The target is a ribosomal protein eL8/eL30/eS12/Gadd45 domain-containing protein from Obtectomera.

Target sequence: MGKIKQEPVEQEEQGDVSIKNEPQSYDEKVDHCSVIAKPMAPKKLSKKIYKLIKKSTSHKNYIRNGLKIVQKQLRLGEKGLVFFAGDISPIEIMCHLPAVCEEKDIPYCYTPSRKDIGAAMGTMRGCVMVLVKEHEDYKDLFDEVRGEIKLLGHPI

Starting antibody Fv: VH: EVQLVQSGAEVKKPGASVKVSCKASGYSFIYYAIHWVRQAPGQGLEWIGGILALFGLTFYRRKFQGRVTMTADTSTSTVYMELSSLRSEDTAVYYCARQGGLFFTLDYWGQGTLVTVSS VL: DVQVTQSPSSLSASVGDRVTITCRSSESLLDFEGENVLSWYLHKPGKAPQLLIYEDDERASGVPDRFSGSGSGTDFTLTISSLQPEDFATYYCQQALVAPPTFGQGTKVEIK

Here is the predicted structure of the unmutated complex.
């Protein structure tokens, strides 16, 4: 029997968009991140990552979000780039997925805010992680981001 | 086959320390957290903390903070749990267990180590 | 801390019986994605505990299909459809969603 309560549980419903005034600065967002959220994408790379995420949403099977879904995809051997939100608490529930990324040799990094990842996905809910797969329509941006992630100092 | 093999039983006096080992085999050791859970006589299971060697992370239950230290030796695929300032209520069977997935679900367990604290 | 409470504390049953054990959590165990994060373990004296069910209704590797789980946020059930001789043991539920993970007090299933 499948899981009867499969609908997402809304943990946090913050309005997301910094379209109005008083957006948090990059530095303020990083201050709210766990000290173990490393490597953290710099400001410029974070913007590229959000752009990449947004572009990938046009291709239904080339972006996945969610703890269980991303874990399943990686364990099945799917490749791509993985982005984690750095402002998740408690971070302990997420440390397994970065470990899977390291084991599977999947490039990954953190960005400061689950709200910003959610905004890039087009959703009001915060998004704690995404897997983006390579596609022709955004291949140049994908390759650029992948290269910049590999230059970050990963903790191993 | 995943296996966790623990060190043997210990008898200690109040105020002493004990160090229990847990040797892992059958999987890539550093990528999976190892947790410690104990069971006092006639009691249920109580989580103590865990360690993920890959990132050098340790997590301790608040009541043990300051008395417990967990370490890992990656060359031998072994984790250690040291509990100090022992009291009689620390008498228990201590288990190590592997976290095989996202949350705190423990998929493989060691055989247990009885620690007896008596004066 | 999230508390989980099992019922009954013990029961007597015969081989072939259907056995139902319940677990109630003081807080919802739904994760960000609406999945129940509750596990069930089997434990025999002198042996290591054994994972039976994780995420409420997923059987661990090698666990027979006579074991099944179901639940709804705070109320969970382990069912053994036809009890076998090797199933006489103590069963624990565990909330696995947040630290510290916590266990129920156990349900001892004994031979009638």
């Amino acid at each position: 029997m499948g899981k009867i309560k499969q609908e997402p549980v809304e943990q946090e419903e913050q309005g997301d968009v910094s379209i109005k005034n008083e957006p948090q600065s990059y530095d303020e967002k990083v201050d709210h991140c766990s000290v173990i959220a490393k490597p953290m994408a710099p400001k410029k790379l974070s913007k590229k990552i959000y752009k990449l995420i947004k572009k990938s949403t046009s291709h239904k099977n080339y972006i996945r979000n969610g703890l269980k879904i991303v874990q399943k995809q990686l364990r099945l051997g799917e490749k791509g780039l993985v982005f984690f939100a750095g402002d998740i608490s408690p971070i302990e529930i997420m440390c397994h997925l970065p470990a899977v990324c390291e084991e599977k040799d999947i490039p990954y990094c953190y960005t400061p805010s689950r709200k910003d990842i959610g905004a890039a996905m087009g959703t009001m809910r915060g998004c704690v992680m995404v897997l983006v797969k390579e596609h022709e329509d955004y291949k140049d941006l994908f390759d650029e981001v992948r290269g910049e992630i590999k230059l970050l100092g990963h903790p191993i | 086959e995943v296996q966790l093999v623990q060190s043997g039983a210990e008898v200690k006096k109040p105020g002493a320390s004990v160090k229990v080992s847990c040797k892992a085999s059958g999987y890539s050791f550093i990528y999976y957290a190892i947790h410690w859970v104990r069971q006092a006589p006639g009691q249920g299971l109580e989580w103590i903390g865990g360690i993920l060697a890959l990132f050098g992370l340790t997590f301790y239950r608040r009541k043990f903070q300051g008395r417990v230290t967990m370490t890992a030796d990656t060359s031998t695929s072994t984790v250690y749990m040291e509990l100090s300032s022992l009291r009689s209520e620390d008498t228990a069977v201590y288990y190590c267990a592997r976290q095989g997935g996202l949350f705190f679900t423990l998929d493989y367990w060691g055989q247990g180590t009885l620690v007896t604290v008596s004066s | 801390d999230v508390q989980v409470t099992q019922s009954p504390s013990s029961l007597s049953a015969s081989v072939g019986d259907r056995v139902t054990i319940t677990c109630r959590s003081s807080e919802s165990l739904l994760d960000f994605e609406g999945e129940n994060v509750l596990s069930w373990y089997l434990h025999k004296p002198g042996k290591a505990p054994q994972l039976l069910i994780y995420e409420d209704d997923e059987r661990a590797s090698g666990v027979p299909d006579r074991f099944s789980g179901s639940g709804s946020g705070t109320d969970f059930t382990l069912t053994i459809s036809s009890l076998q001789p090797e199933d006489f043991a103590t069963y624990y539920c565990q909330q696995a969603l947040v630290a510290p993970p916590t266990f129920g007090q156990g349900t001892k299933v004994e031979i009638k």

All structures and binding outcomes here are computational predictions, and none has been measured. Numbering is sequential along each chain; H: and L: mark the binder's heavy and light chains, and target residues have no prefix.

Substitution L:Asp31Phe is predicted to hurt binding relative to the starting design, which remains the incumbent. This CDR-L1 aspartate has no stable contact with the target, so lost contacts do not explain the result, and the variant cannot be placed reliably. The small, charged side chain may suit the loop better than an aromatic ring.

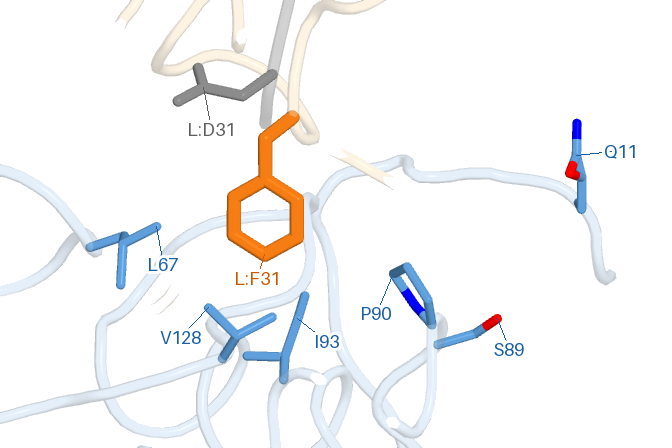
L:Asp31Phe near target Leu67, Pro90, Ile93 and Val128, with the old side chain gray, the new one orange and target residues blue. Each close-up shows one of several predicted models, with close polar atoms joined by dashes; the text goes by what most predictions agree on, which may be fewer bonds.

With H:Leu57Gly in place, the binder is modelled to hold the target far more loosely. The CDR-H2 leucine rests against Ile36 and Cys95, whereas the glycine variant has no well-defined binding mode. Removing the side chain probably uncovers this nonpolar patch and may also make the loop more flexible.

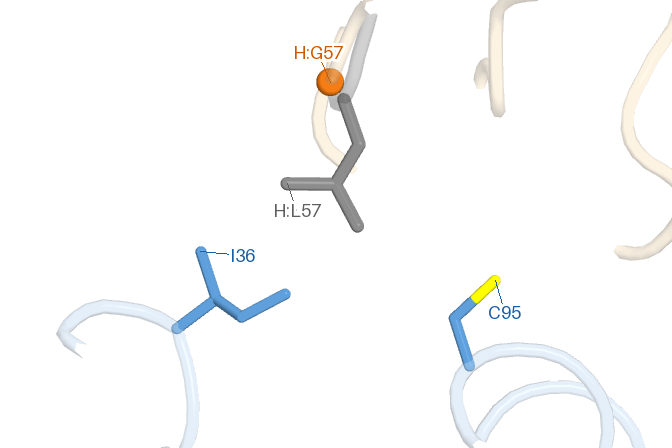
H:Leu57Gly overlaid on the incumbent's pose, with target Ile36 and Cys95.

H:Leu102Lys/L:Phe32Trp is expected to leave affinity about the same and is not adopted. H:Leu102 in CDR-H3 contacts Leu67, Lys68, Gln71 and Leu97, and its backbone hydrogen-bonds to Gln71; lysine keeps only Leu67. L:Phe32 in CDR-L1 contacts Leu67, Ile93 and Val128; tryptophan keeps only Val128. The binder shifts, with H:Phe55 gaining Ile156, while H:Tyr32 loses its packing against His96 and L:Glu55 its packing against Lys68. These mostly reduced contacts do not explain the neutral outcome.

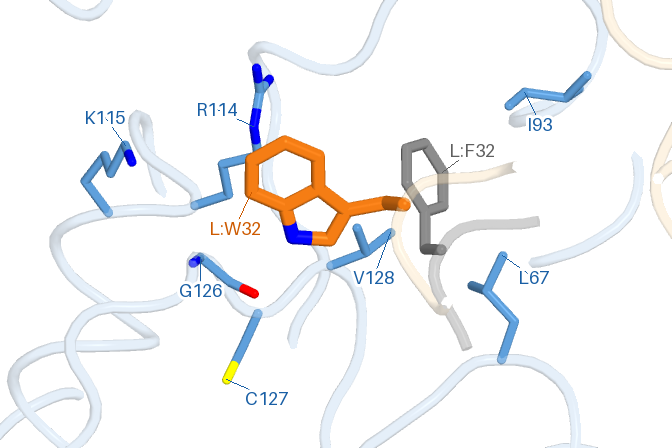
L:Phe32Trp with target Leu67, Ile93 and Val128.

With L:Glu33Trp/L:Glu55Asp, computed binding comes out far weaker than for the incumbent. L:Glu33 in CDR-L1 lies against Gly66 and Leu67 and hydrogen-bonds to the backbone of Leu67 and Lys68, while L:Glu55 in CDR-L2 forms a salt bridge with Lys68. The variant's geometry is uncertain. Tryptophan cannot accept hydrogen bonds as a carboxylate does, and aspartate has a shorter reach, so either substitution could be responsible.

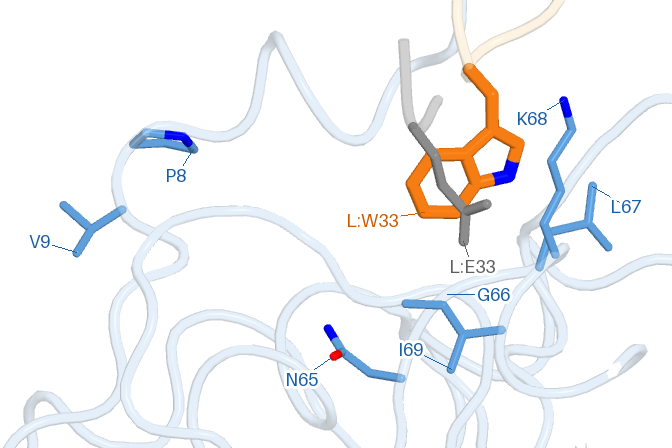
L:Glu33Trp with target Gly66, Leu67 and Lys68.

Applied to the incumbent, H:Phe59Tyr/L:Asp31Arg strongly disfavors predicted binding. H:Phe59 in CDR-H2 leans on Glu92, L:Asp31 has no persistent partner, and the variant yields no dependable complex. The added hydroxyl may fit poorly beside Glu92, or the charge reversal may disturb CDR-L1, but the two effects cannot be separated.

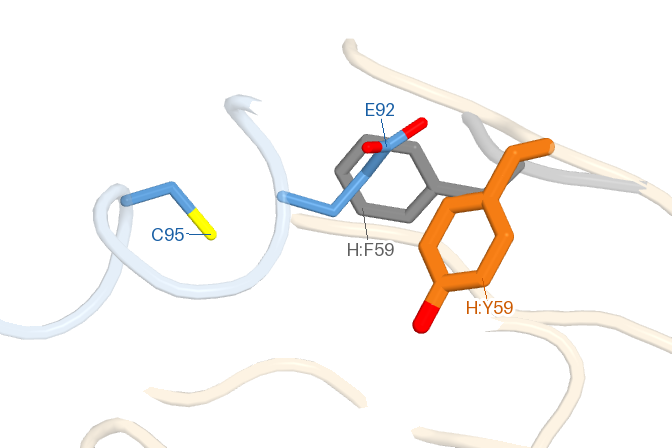
H:Phe59Tyr overlaid on the incumbent's pose, with target Glu92 and Cys95.

H:Phe55Tyr/H:Leu102Asn appears in the model to hurt binding. H:Phe55 in CDR-H2 covers Pro98, Ala99 and Pro155, and the partners of H:Leu102 include Leu67 and Leu97. The new contacts cannot be assigned with confidence. Both substitutions bring polar groups to largely nonpolar surfaces, where shedding water could be costly.

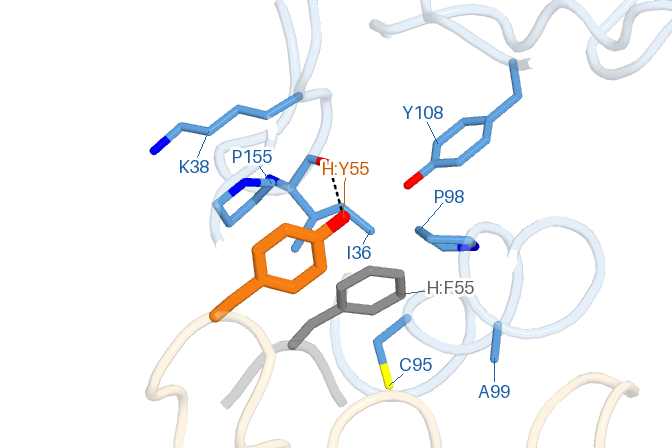
H:Phe55Tyr with target Pro98, Ala99, Tyr108 and Pro155.

Once H:Leu52Thr/H:Gly100Asn is introduced, the binder is predicted to bind far more loosely. H:Leu52 in CDR-H2 contacts Cys95, and the backbone of H:Gly100 in CDR-H3 hydrogen-bonds to Arg75. No reliable arrangement emerges for the variant. Threonine may be too short to cover Cys95, or asparagine may distort a backbone conformation that glycine allows.

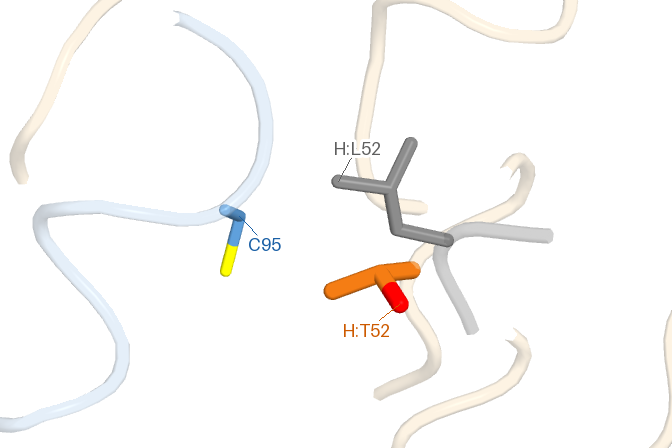
H:Leu52Thr with target Cys95.

H:Phe103Tyr is expected to raise affinity, and this variant becomes the incumbent. The CDR-H3 phenylalanine sits against Leu67 and Ile93, whereas the tyrosine only grazes Leu67. Elsewhere, H:Phe55 gains Ile156 and H:Leu102 loses its packing against Gln71. The local contacts do not account for the gain, which may reflect a small resettling of the interface.

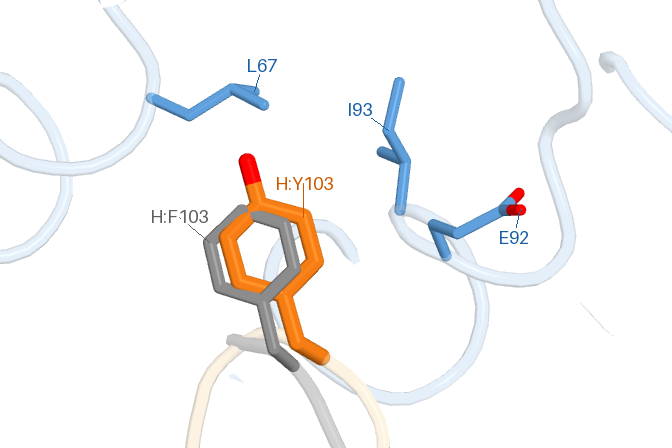
H:Phe103Tyr with target Leu67, Glu92 and Ile93.

With H:Tyr31Phe/H:Phe55Met, modelled binding is far weaker than for the new incumbent. H:Tyr31 in CDR-H1 lies along Glu102 and Glu103, and H:Phe55 now spans Pro98, Ala99, Glu102, Pro155 and Ile156. The variant's placement is unresolved. The tyrosine hydroxyl may suit its acidic neighbors, and flexible methionine may be a poor replacement for a broad, rigid ring.

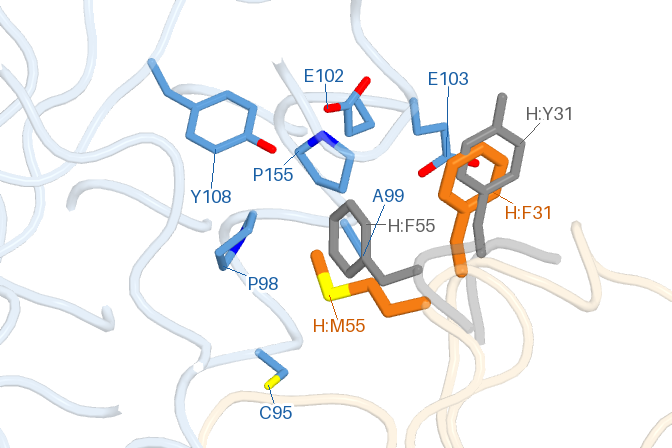
H:Tyr31Phe/H:Phe55Met with target Pro98, Ala99, Glu102, Glu103 and Pro155.

Applied to the incumbent, H:Leu102Ser is computed to disfavor binding strongly. The leucine at this stage contacts Leu67 and Leu97, and the serine variant does not dock convincingly. A short, polar side chain probably leaves the space beside these target leucines unfilled.

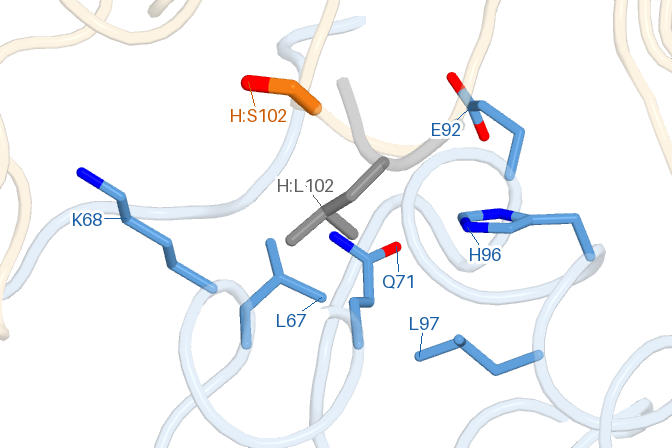
H:Leu102Ser with target Leu67, Lys68, Gln71 and Leu97.

H:Leu102Thr is predicted to hurt binding severely. It replaces the same leucine beside Leu67 and Leu97, and again no trustworthy complex results. Threonine's extra methyl group is apparently insufficient. Since lysine is tolerated in an earlier pair, the position may need a side chain with enough aliphatic length to reach Leu67.

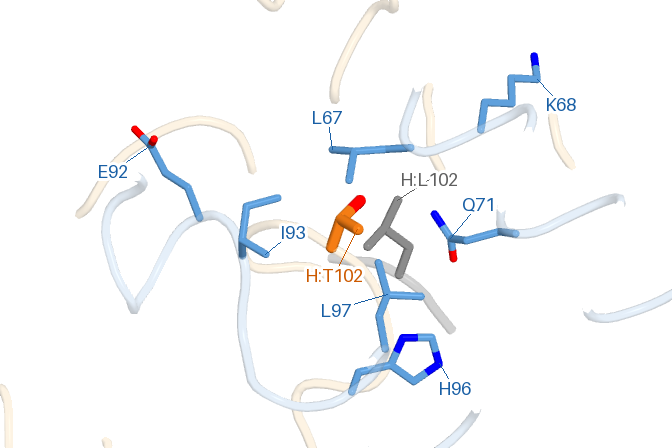
H:Leu102Thr with target Leu67, Gln71, Ile93 and Leu97.

Carrying H:Phe55Tyr/L:Glu33Asp, the binder is expected to hold the target far more loosely. In the incumbent, H:Phe55 covers the patch around Pro98 and Pro155, and L:Glu33 hydrogen-bonds to the backbone of Leu67 and Lys68. The replacements' contacts remain undetermined. Both changes are conservative, but the hydroxyl may be hard to bury, and aspartate may fall short of the target backbone.

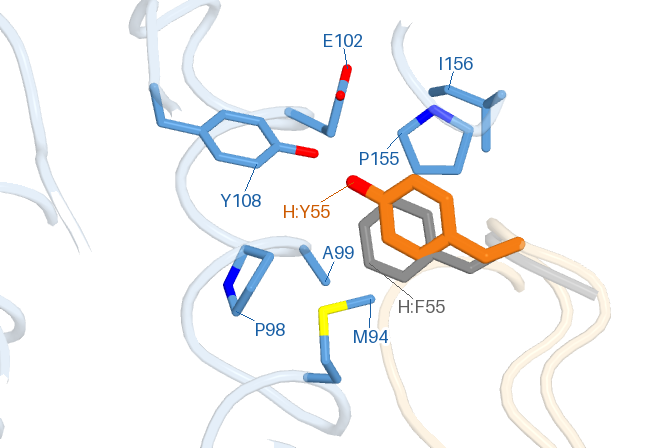
H:Phe55Tyr overlaid on the incumbent's pose, with target Pro98, Ala99, Glu102, Pro155 and Ile156.

H:Phe55Leu/H:Leu57Trp is expected to lower affinity greatly. It removes the aromatic face over Pro98 and Pro155 and enlarges the side chain that meets Ile36, and the model finds no clear fit. Underfilling at the first site and crowding at the second are both plausible.

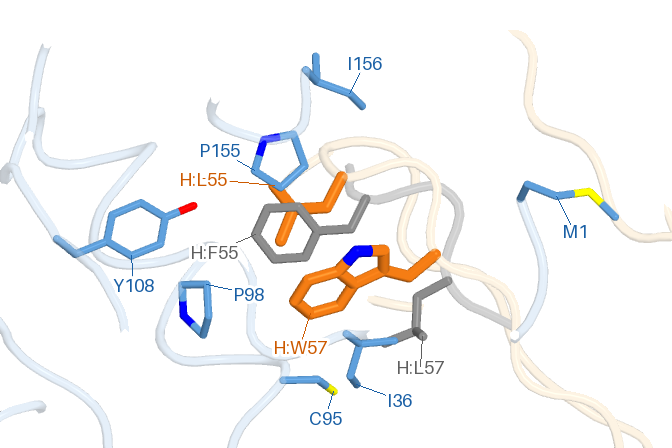
H:Phe55Leu/H:Leu57Trp with target Ile36, Cys95, Pro98, Pro155 and Ile156.

With H:Gln99Ala, predicted binding comes out far weaker than for the incumbent. This CDR-H3 glutamine makes only marginal contact with His96, yet the alanine variant cannot be positioned with confidence. So slight a contact hardly explains the loss; the glutamine may instead support the shape of the loop.

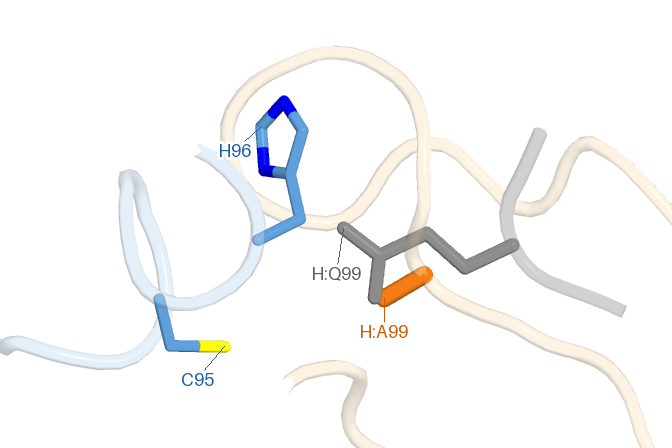
H:Gln99Ala with target Cys95 and His96.

Applied to the incumbent, H:Tyr31Lys strongly disfavors binding in the model. The tyrosine rests on Glu102 and Glu103, and although lysine would complement their charge, the variant has no reliable binding geometry. The packing surface of the ring may matter more here than a possible salt bridge.

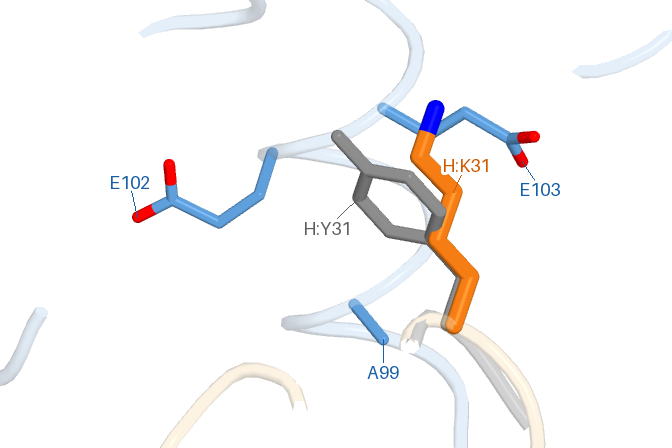
H:Tyr31Lys overlaid on the incumbent's pose, with target Ala99, Glu102 and Glu103.

H:Leu54Val/H:Leu106Phe is predicted to help binding, and both substitutions are carried forward. H:Leu54 in CDR-H2 contacts Ala99, Glu102 and Ile156, while the smaller valine retains only Ile156. Neither leucine nor phenylalanine at H:106 in CDR-H3 engages the target consistently. Better packing within the antibody is possible, but the contacts do not explain the gain, and neither substitution can be credited alone.

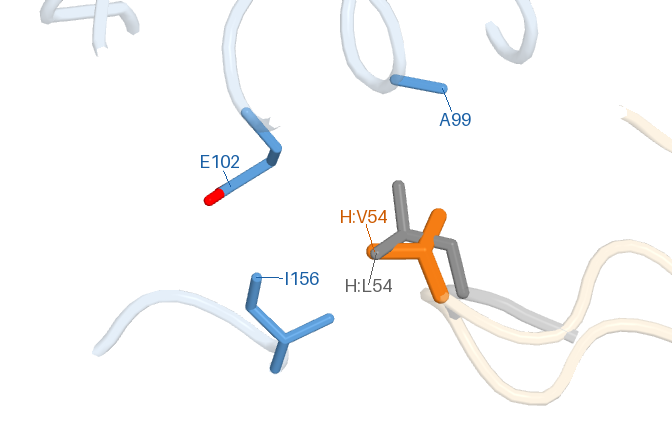
H:Leu54Val with target Ala99, Glu102 and Ile156.

Once L:Leu30Lys/L:Val98Ile is introduced, the binder is modelled to bind more tightly, and the variant becomes the incumbent. L:30 in CDR-L1 has no lasting target contact before or after. L:Val98 in CDR-L3 brushes Pro90, whereas isoleucine has no steady partner, and L:Glu33 loses its hydrogen bond to the Lys68 backbone. No new contact explains the gain, which may arise indirectly from either substitution.

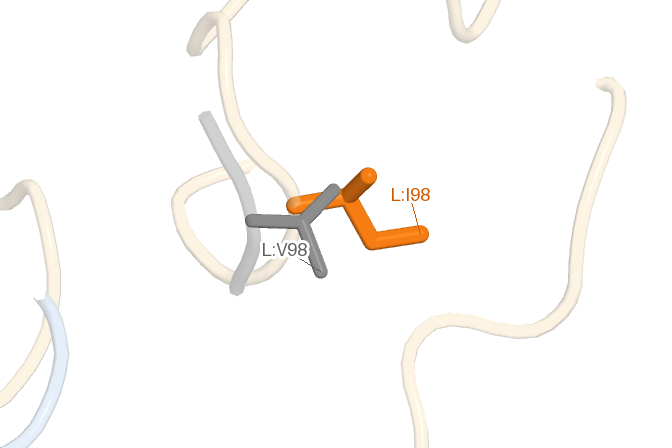
L:Val98Ile, with the previous binder overlaid on the new pose and no target residue near enough to draw.

The best design overall combines H:Leu54Val/H:Phe103Tyr/H:Leu106Phe with L:Leu30Lys/L:Val98Ile. It is predicted to bind far better than the starting design, and its interface is modelled with confidence.

Final sequence: VH: EVQLVQSGAEVKKPGASVKVSCKASGYSFIYYAIHWVRQAPGQGLEWIGGILAVFGLTFYRRKFQGRVTMTADTSTSTVYMELSSLRSEDTAVYYCARQGGLYFTFDYWGQGTLVTVSS VL: DVQVTQSPSSLSASVGDRVTITCRSSESLKDFEGENVLSWYLHKPGKAPQLLIYEDDERASGVPDRFSGSGSGTDFTLTISSLQPEDFATYYCQQALIAPPTFGQGTKVEIK

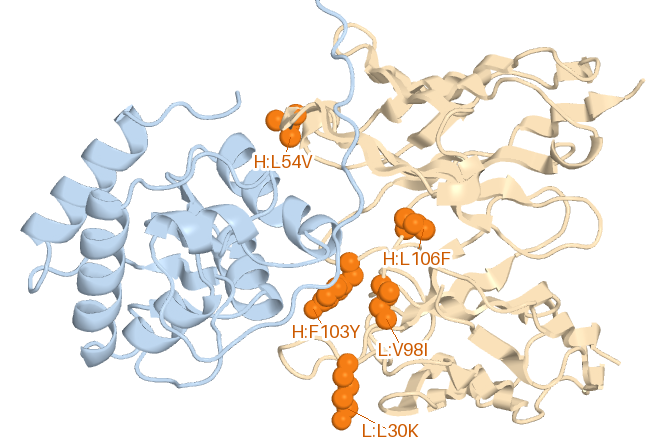
The final complex, with the target pale blue, the binder pale orange and side chains that differ from the start as orange spheres.

The predictions favor a binder that covers two largely nonpolar target surfaces. On one, H:Phe55 spans Pro98, Ala99, Pro155 and Ile156 alongside H:Val54, while H:Leu52 meets Cys95 and H:Leu57 meets Ile36. On the other, H:Leu102 reaches Leu67, Met94 and Leu97, and the rings of H:Tyr103, H:Phe104 and L:Phe32 gather around Ile93. In the final model, H:Tyr103 also rests against Leu67 and shares a backbone hydrogen bond with Ile93.

Around these surfaces, the favored design places aromatic residues against polar ones: H:Tyr31 on Glu102 and Glu103, H:Tyr32 on His96 and H:Phe59 on Glu92. The acidic L:Glu35, L:Glu55 and L:Glu58 form salt bridges with Lys68. Hydrogen bonds link L:Glu33 to the Leu67 backbone, H:Ser28 to Glu103, and the backbones of H:Gly100 and H:Leu102 to Arg75 and Gln71, respectively.

Single substitutions argue against short polar residues at H:102, glycine at H:57, lysine at H:31, alanine at H:99 and phenylalanine at L:31. Every replacement of H:Phe55 or L:Glu33 also lowers predicted binding, although each is tested only in a pair. The predicted gains come from keeping the main anchors while making modest changes at H:54 and H:103 and varying nearby positions that have little direct contact with the target.